# Editing a nanobody against a Lachnospiraceae thioredoxin

This site on thioredoxin from Lachnospiraceae poses a mixed chemical problem. Nonpolar side chains from helices and a strand lie among polar and acidic groups, so a binder must cover the greasy surface without stranding groups that would otherwise bond to water. All structures and binding effects described here are computed, not measured.

Target: MKKRITDADYQEEVLNCPLPVLVEFFASWCPKCAMMEHTLDEIAAGHEDRLHVVQIEIEESPSLASAFDIQTVPTFVLFQNGTPIAAAAGMLSKGTLLEMLSIL

Starting nanobody: QVQLQESGGGLVQAGGSLRLSCAASGNILNSIQLGWYRQAPGKEREFVAGILKGDYTNYADSVKGRFTISRDNAKNTVYLQMNSLKPEDTAVYYCAVARVRGSSGFRIKPYWGQGTQVTVSS

Predicted structure:
């Protein structure tokens, strides 16, 4: 299932994760981020054992959000082998997220 | 295209120090992430240290306080200063750089070096 983490968990959950990781940068006050919850649950369920899905709240982890230059929430970053391989800002359809995942 | 060449590996006594360098053929100023990974024989590659745009740094718990990642944008180079080396640090060390790819929209391209051997004797 998807997992909410902070910058304290970033190294273990993202950088040292053996699976590809889909990261959502979000804000608790963001309606578009709330609307993404169902889509992310579907993505996580459809990729069990093949994808780690994590969420990072930008005000809880401000230094990490700043390091990724997060200007819009939600913003998605896909990691493989600990390195980012794709990023997209804004609300994304399931189809667009699946297209991003096809890079794997 | 970015080509990466690691250097500075070698054989060192436990407790010693080495400085790894990763020279890039392309401009690394646009890189989202620069990092060092290592792989010991028979083990999976593991994250060692990373630096994001804006100099946000991360270290594996096993190297915290002993290793320091840095970058020199003028020389197009990433460094890993490794102090207080232990036999457990013996591995091939790889440099990785992730850059935004042209006008692809959301695609980012990771580049990997060939690796440099670090061997720490007891």
């Amino acid at each position: 299932m998807k997992k909410r983490i902070t910058d304290a968990d970033y190294q273990e959950e993202v950088l040292n994760c053996p699976l590809p990781v889909l990261v959502e940068f979000f804000a608790s006050w963001c309606p578009k981020c709330a609307m993404m919850e169902h889509t992310l649950d579907e993505i996580a369920a459809g990729h069990e054992d093949r994808l780690h899905v994590v969420q990072i709240e930008i005000e809880e982890s401000p230094s990490l959000a700043s390091a990724f230059d997060i200007q819009t929430v939600p913003t998605f970053v896909l990691f493989q082998n600990g390195t980012p391989i794709a990023a997209a800002a804004g609300m994304l359809s399931k189809g667009t997220l699946l297209e991003m995942l096809s890079i794997l | 295209q970015v080509q990466l060449q690691e250097s500075g590996g070698g054989l060192v006594q436990a407790g010693g120090s080495l400085r790894l360098s990763c020279a890039a053929s392309g401009n690394i100023l646009n890189s989202i992430q620069l990092g060092w990974y290592r792989q010991a024989p028979g083990k999976e590659r593991e994250f060692v240290a990373g630096i994001l745009k804006g100099d946000y740094t991360n270290y594996a718990d096993s190297v915290k306080g002993r290793f320091t990642i840095s970058r020199d944008n003028a020389k197009n180079t990433v460094y890993l200063q490794m102090n207080s080396l232990k036999p457990e640090d013996t591995a091939v060390y790889y440099c990785a750089v992730a850059r935004v790819r042209g006008s692809s929209g959301f695609r980012i391209k990771p580049y990997w070096g060939q690796g440099t051997q670090v061997t720490v004797s007891s």

Numbering is sequential along each chain rather than by an antibody scheme. Residues belong to the nanobody unless marked as the target's.

## 1. Pro110Asp

Q: Is Pro110Asp, in CDR3, harmful or helpful?

A: Very harmful, by prediction. Pro110 rests against target Ile85, whereas the mutant has no reliable modelled placement. A carboxylate is probably costly beside that nonpolar side chain. Proline stays.

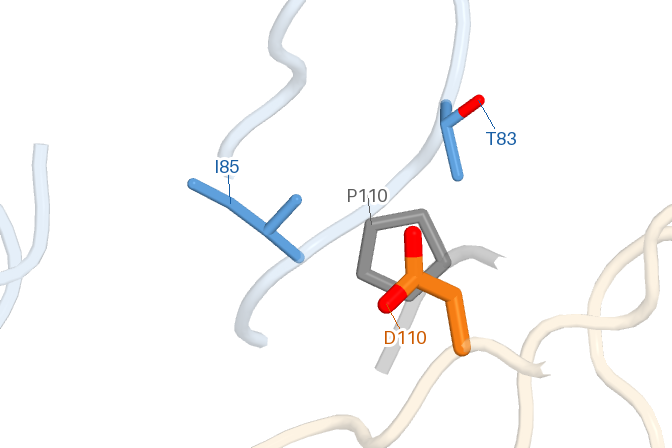
Pro110Asp, with the old side chain gray, the new one orange, and target Thr83 and Ile85 blue. In every panel, a dashed line is a polar contact in that particular model; only those that persist from model to model count as bonds in the text.

## 2. Gln33His/Leu52Val

Q: Does Gln33His/Leu52Val enhance affinity over the starting design?

A: No, predicted affinity is comparable. In CDR1, histidine loses glutamine's hydrogen bond to the target Gly82 backbone but touches target Thr83 as well as Pro84. In CDR2, valine keeps target Ala67 and Phe68 and adds Tyr10. The effects may offset each other, and neither edit is kept.

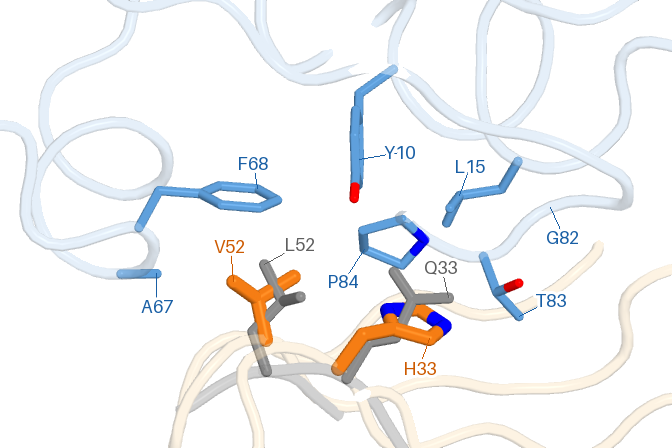
Gln33His/Leu52Val with target Tyr10, Ala67, Phe68 and Gly82 to Pro84.

## 3. Phe106Trp

Q: What does Phe106Trp, in CDR3, do to binding?

A: It leaves predicted binding about unchanged. Both residues form a backbone hydrogen bond with target Ala87 and lie against target Met100 and Ile103. The larger ring trades target Ala88 and Glu99 for Ala86, apparently gaining nothing, and is set aside.

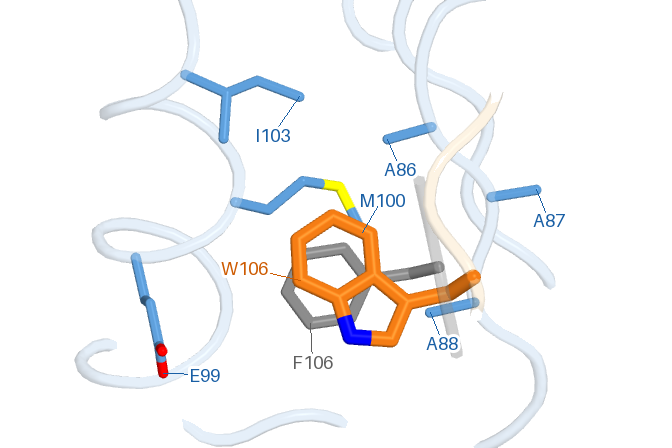
Phe106Trp with target Ala86, Ala87, Met100 and Ile103.

## 4. Phe106His

Q: Is Phe106His harmful or helpful?

A: Helpful, by prediction. Histidine retains the backbone bond to target Ala87 but gives up phenylalanine's packing, including against target Met100 and Ile103. These contacts do not explain the gain, though a smaller polar ring may tolerate solvent better. His106 is carried forward.

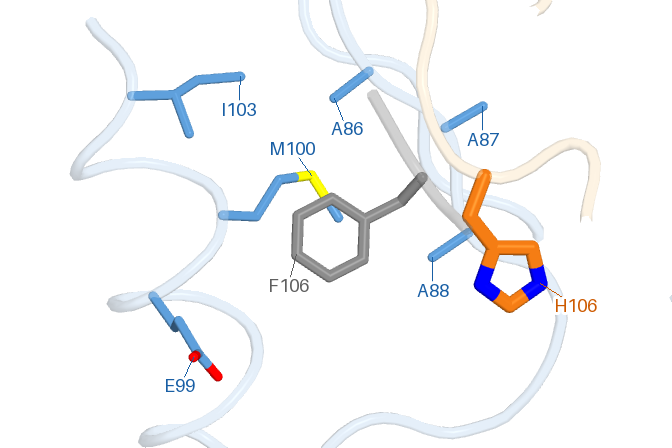
Phe106His with target Ala87, Ala88, Met100 and Ile103.

## 5. Pro110Val

Q: Does Pro110Val enhance affinity over the best design so far?

A: Yes, predicted affinity is greatly enhanced. Contact shifts from target Ile85 to Thr83, while several contacts elsewhere disappear, including Ile108's backbone bond to target Ile85. The contacts leave the gain unexplained; perhaps valine relaxes proline's backbone constraint while, unlike aspartate, staying nonpolar. Val110 is kept.

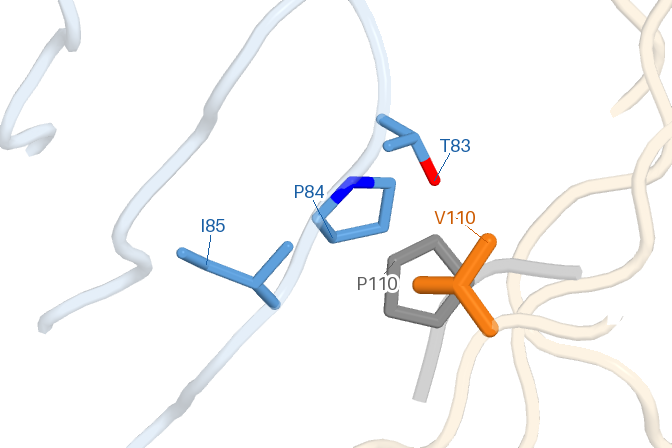
Pro110Val with target Thr83, Pro84 and Ile85.

## 6. Tyr56Arg

Q: What does Tyr56Arg, in CDR2, do to binding?

A: It severely impairs predicted binding. Tyrosine lies across the target helix at Ser63, Leu64 and Ala67. Arginine instead forms a salt bridge with target Asp7, while Lys53 loses its own with target Asp69 and Phe47 leaves target Asn16. The new charge pair seems a poor substitute for ring packing, so tyrosine stays.

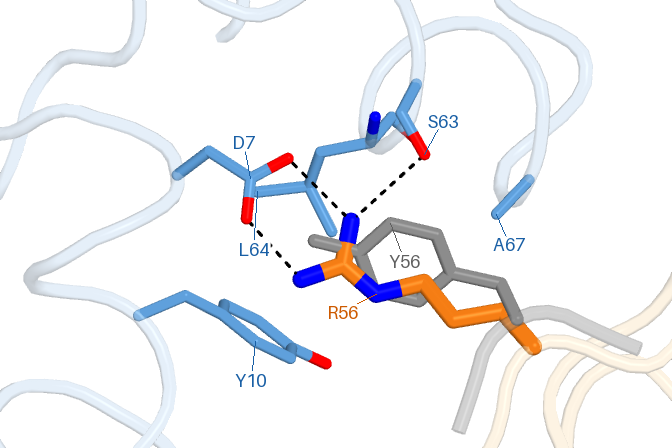
Tyr56Arg with target Asp7, Ser63, Leu64 and Ala67.

## 7. Gln33Trp/Tyr56Thr

Q: Is Gln33Trp/Tyr56Thr harmful or helpful?

A: Very harmful, according to the computation, which finds no dependable binding arrangement. Tryptophan may crowd the spot where glutamine meets target Gly82 and Pro84, and threonine may be too short to cover the target helix. Blame cannot be assigned to either alone, and both are dropped.

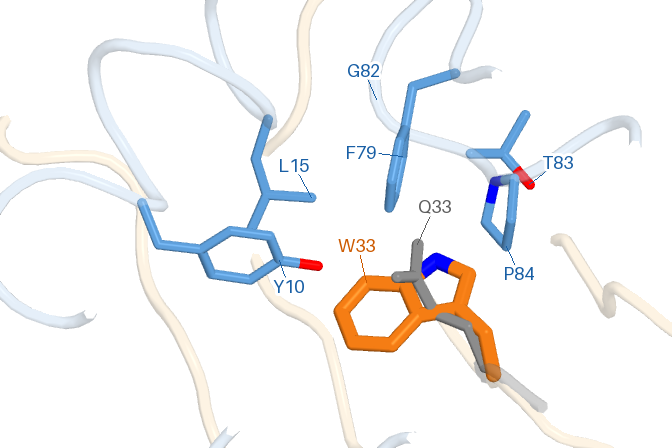
Gln33Trp, laid onto the earlier design's pose, with target Tyr10, Leu15, Phe79 and Gly82 to Pro84.

## 8. Asn30Gly

Q: Does the Asn30Gly mutant show enhanced affinity?

A: No, computed affinity is comparable. Neither residue at this CDR1 position touches the target consistently, which probably explains the indifference. Asparagine stays.

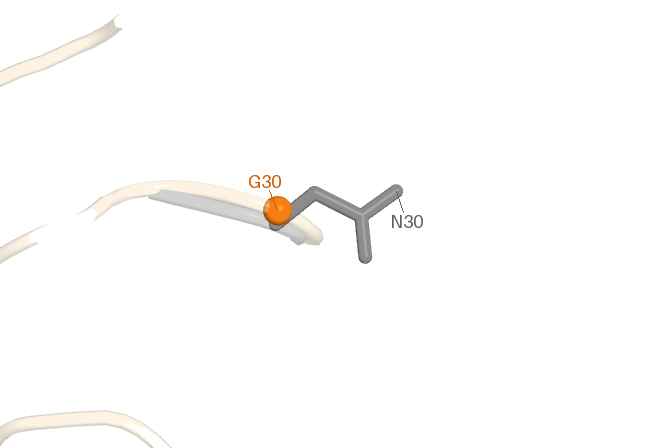
Asn30Gly, with no target residue near enough to draw.

## 9. Tyr56Asn

Q: What does Tyr56Asn do to binding?

A: It sharply impairs modelled binding. Asparagine only grazes target Ser63, abandoning Leu64 and Ala67. New hydrogen bonds elsewhere, from Gln33 to target Tyr10 and Tyr37 to target Thr83, do not compensate. As with arginine, losing the broad ring is the likely cause. Tyrosine remains.

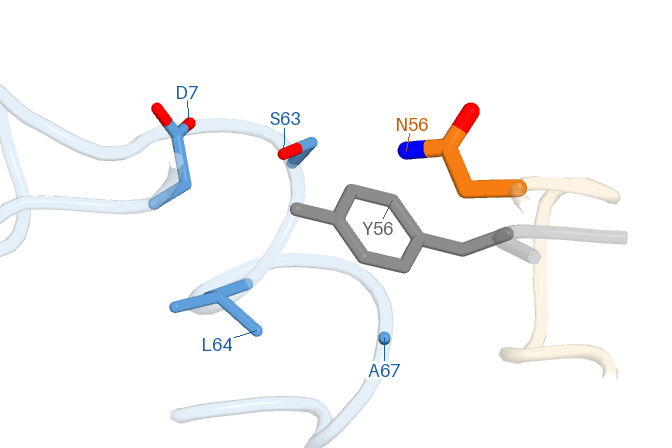
Tyr56Asn with target Asp7, Ser63, Leu64 and Ala67.

## 10. Gly54Arg/Asn58Gly

Q: Is Gly54Arg/Asn58Gly, in CDR2, harmful or helpful?

A: Helpful, the prediction suggests. Gly54 has no lasting contact, whereas arginine leans on target Ser66 and hydrogen-bonds to it. Asn58 rests against target Tyr10 and Leu15, whereas glycine just brushes target Gln11 and Leu15.

Framework contacts also shift: Tyr37 moves its hydrogen bond from target Gly82 to Thr83, and Arg45 and Phe47 gain backbone bonds to target Asn81. The added contact, the freed space or both could be responsible. Both edits are carried forward.

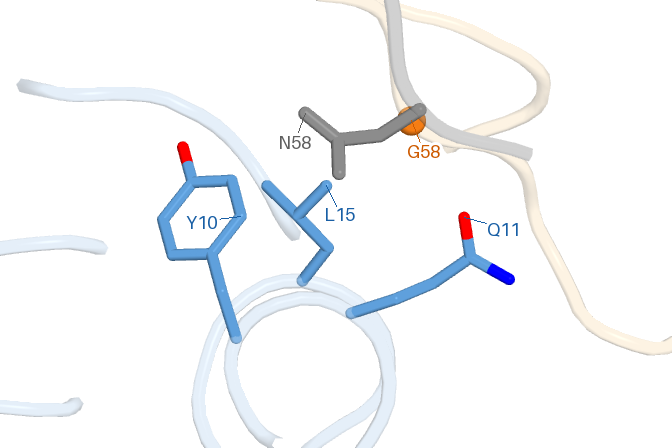
Asn58Gly with target Tyr10, Gln11 and Leu15.

## 11. Lys53Arg

Q: Does Lys53Arg, in CDR2, enhance affinity over the best design so far?

A: No, expected affinity is comparable. Both residues touch target Ala67, but arginine lies against target Asp69 without lysine's salt bridge. A nearby positive charge may suffice. Lysine stays.

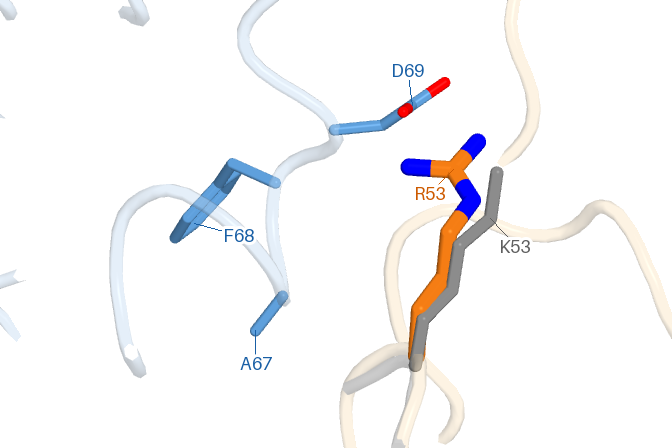
Lys53Arg with target Ala67, Phe68 and Asp69.

## 12. Ile32Val

Q: What does Ile32Val, in CDR1, do to binding?

A: It leaves computed binding essentially unchanged. Valine, one carbon smaller, still reaches target Phe68 and Pro84, so that carbon seems dispensable. Isoleucine is retained.

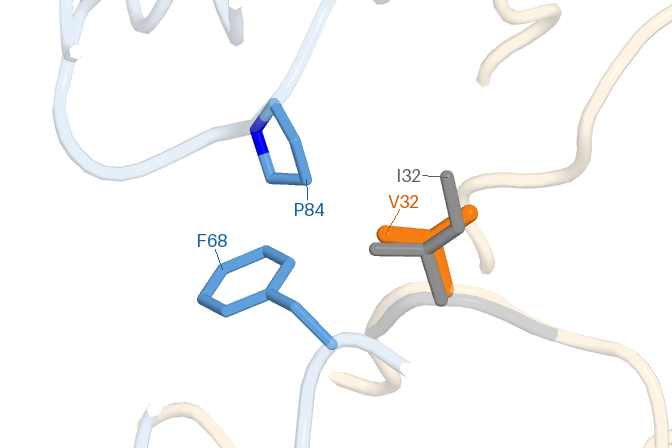
Ile32Val with target Phe68 and Pro84.

## 13. Tyr59Glu

Q: Is Tyr59Glu, in CDR2, harmful or helpful?

A: Neither, by prediction. Backbone hydrogen bonds to target Gln11 and Asn16 survive the swap from aromatic to acidic, presumably because they do not need the side chain. The edit is not kept.

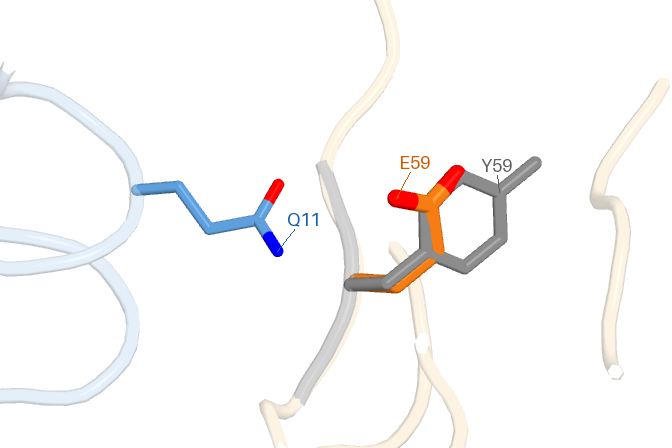
Tyr59Glu with target Gln11.

## 14. Leu52Phe

Q: Does the Leu52Phe mutant show enhanced affinity?

A: No, predicted affinity is greatly diminished. Leucine fits against target Ala67 and Phe68; phenylalanine keeps Phe68 but leaves Ala67 for target Tyr10 and Leu15. Since the smaller valine is tolerated in mutant 2, the ring's bulk or shape is the likely problem. Leucine stays.

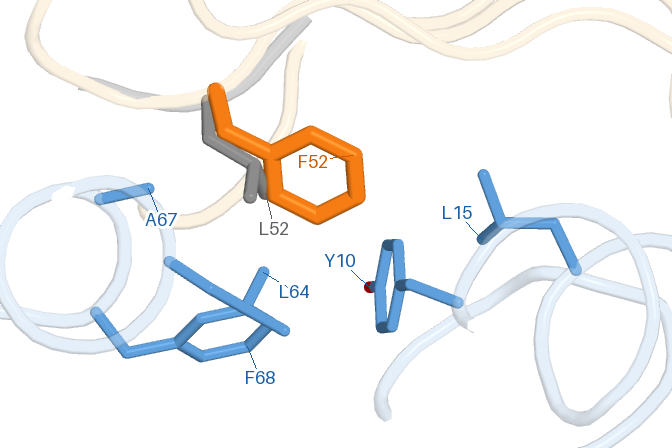
Leu52Phe with target Tyr10, Leu15, Ala67 and Phe68.

## 15. Tyr59Phe

Q: What does Tyr59Phe do to binding?

A: It leaves modelled binding much the same. Removing the hydroxyl preserves the backbone bonds to target Gln11 and Asn16, again suggesting that this side chain matters little. Tyrosine is retained.

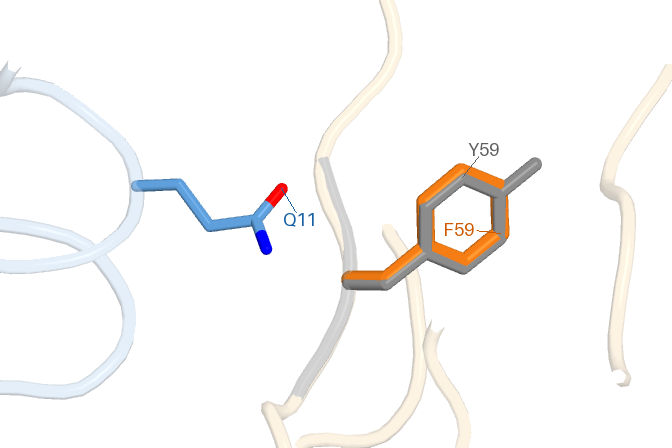
Tyr59Phe with target Gln11.

## 16. Arg107Tyr

Q: Is Arg107Tyr, in CDR3, harmful or helpful?

A: Neither, the computation suggests. Arginine skims target Ile103, and tyrosine makes equally faint contact with target Ile85 and Ala87. Neither seems to contribute much, and arginine stays.

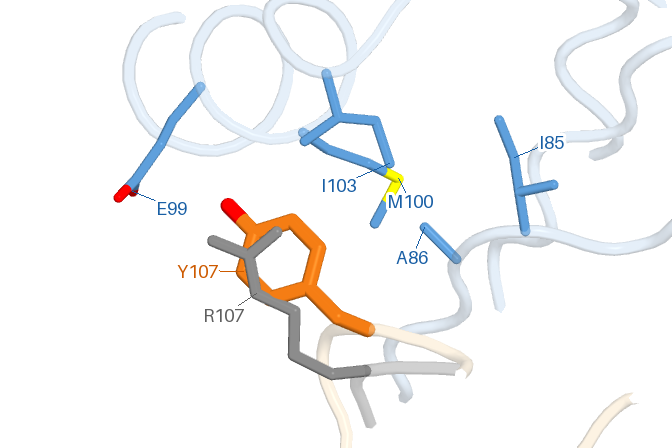
Arg107Tyr with target Ile85, Ala86 and Ile103.

## What this target wants

The best design overall is mutant 10, carrying Gly54Arg/Asn58Gly/Phe106His/Pro110Val. It is predicted to bind far better than the start, with a confidently modelled interface.

Final nanobody: QVQLQESGGGLVQAGGSLRLSCAASGNILNSIQLGWYRQAPGKEREFVAGILKRDYTGYADSVKGRFTISRDNAKNTVYLQMNSLKPEDTAVYYCAVARVRGSSGHRIKVYWGQGTQVTVSS

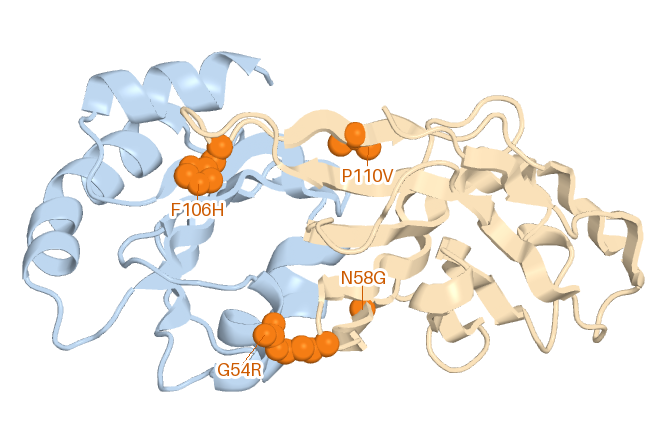
The final complex, with the target pale blue, the nanobody pale orange and side chains that differ from the start as orange spheres.

Against the target helix spanning Ser63 to Phe68, the predictions favor tyrosine's ring at 56 and a modest aliphatic side chain at 52, with Lys53 pairing with target Asp69 nearby. Arg54 and Gly58 are favored together, though untested separately.

Along the target's Gly82 to Ala88, the favored design uses nonpolar Ile32, Ala98, Ile108 and especially Val110, plus hydrogen bonds from Gln33, Tyr37 and the backbone at 106, where histidine outperforms larger rings. Positions 30, 59 and 107 tolerate the edits tried.

The predictions disfavor aspartate at 110, phenylalanine at 52, and trading the ring at 56 for a charged or small polar side chain, even when new polar contacts form.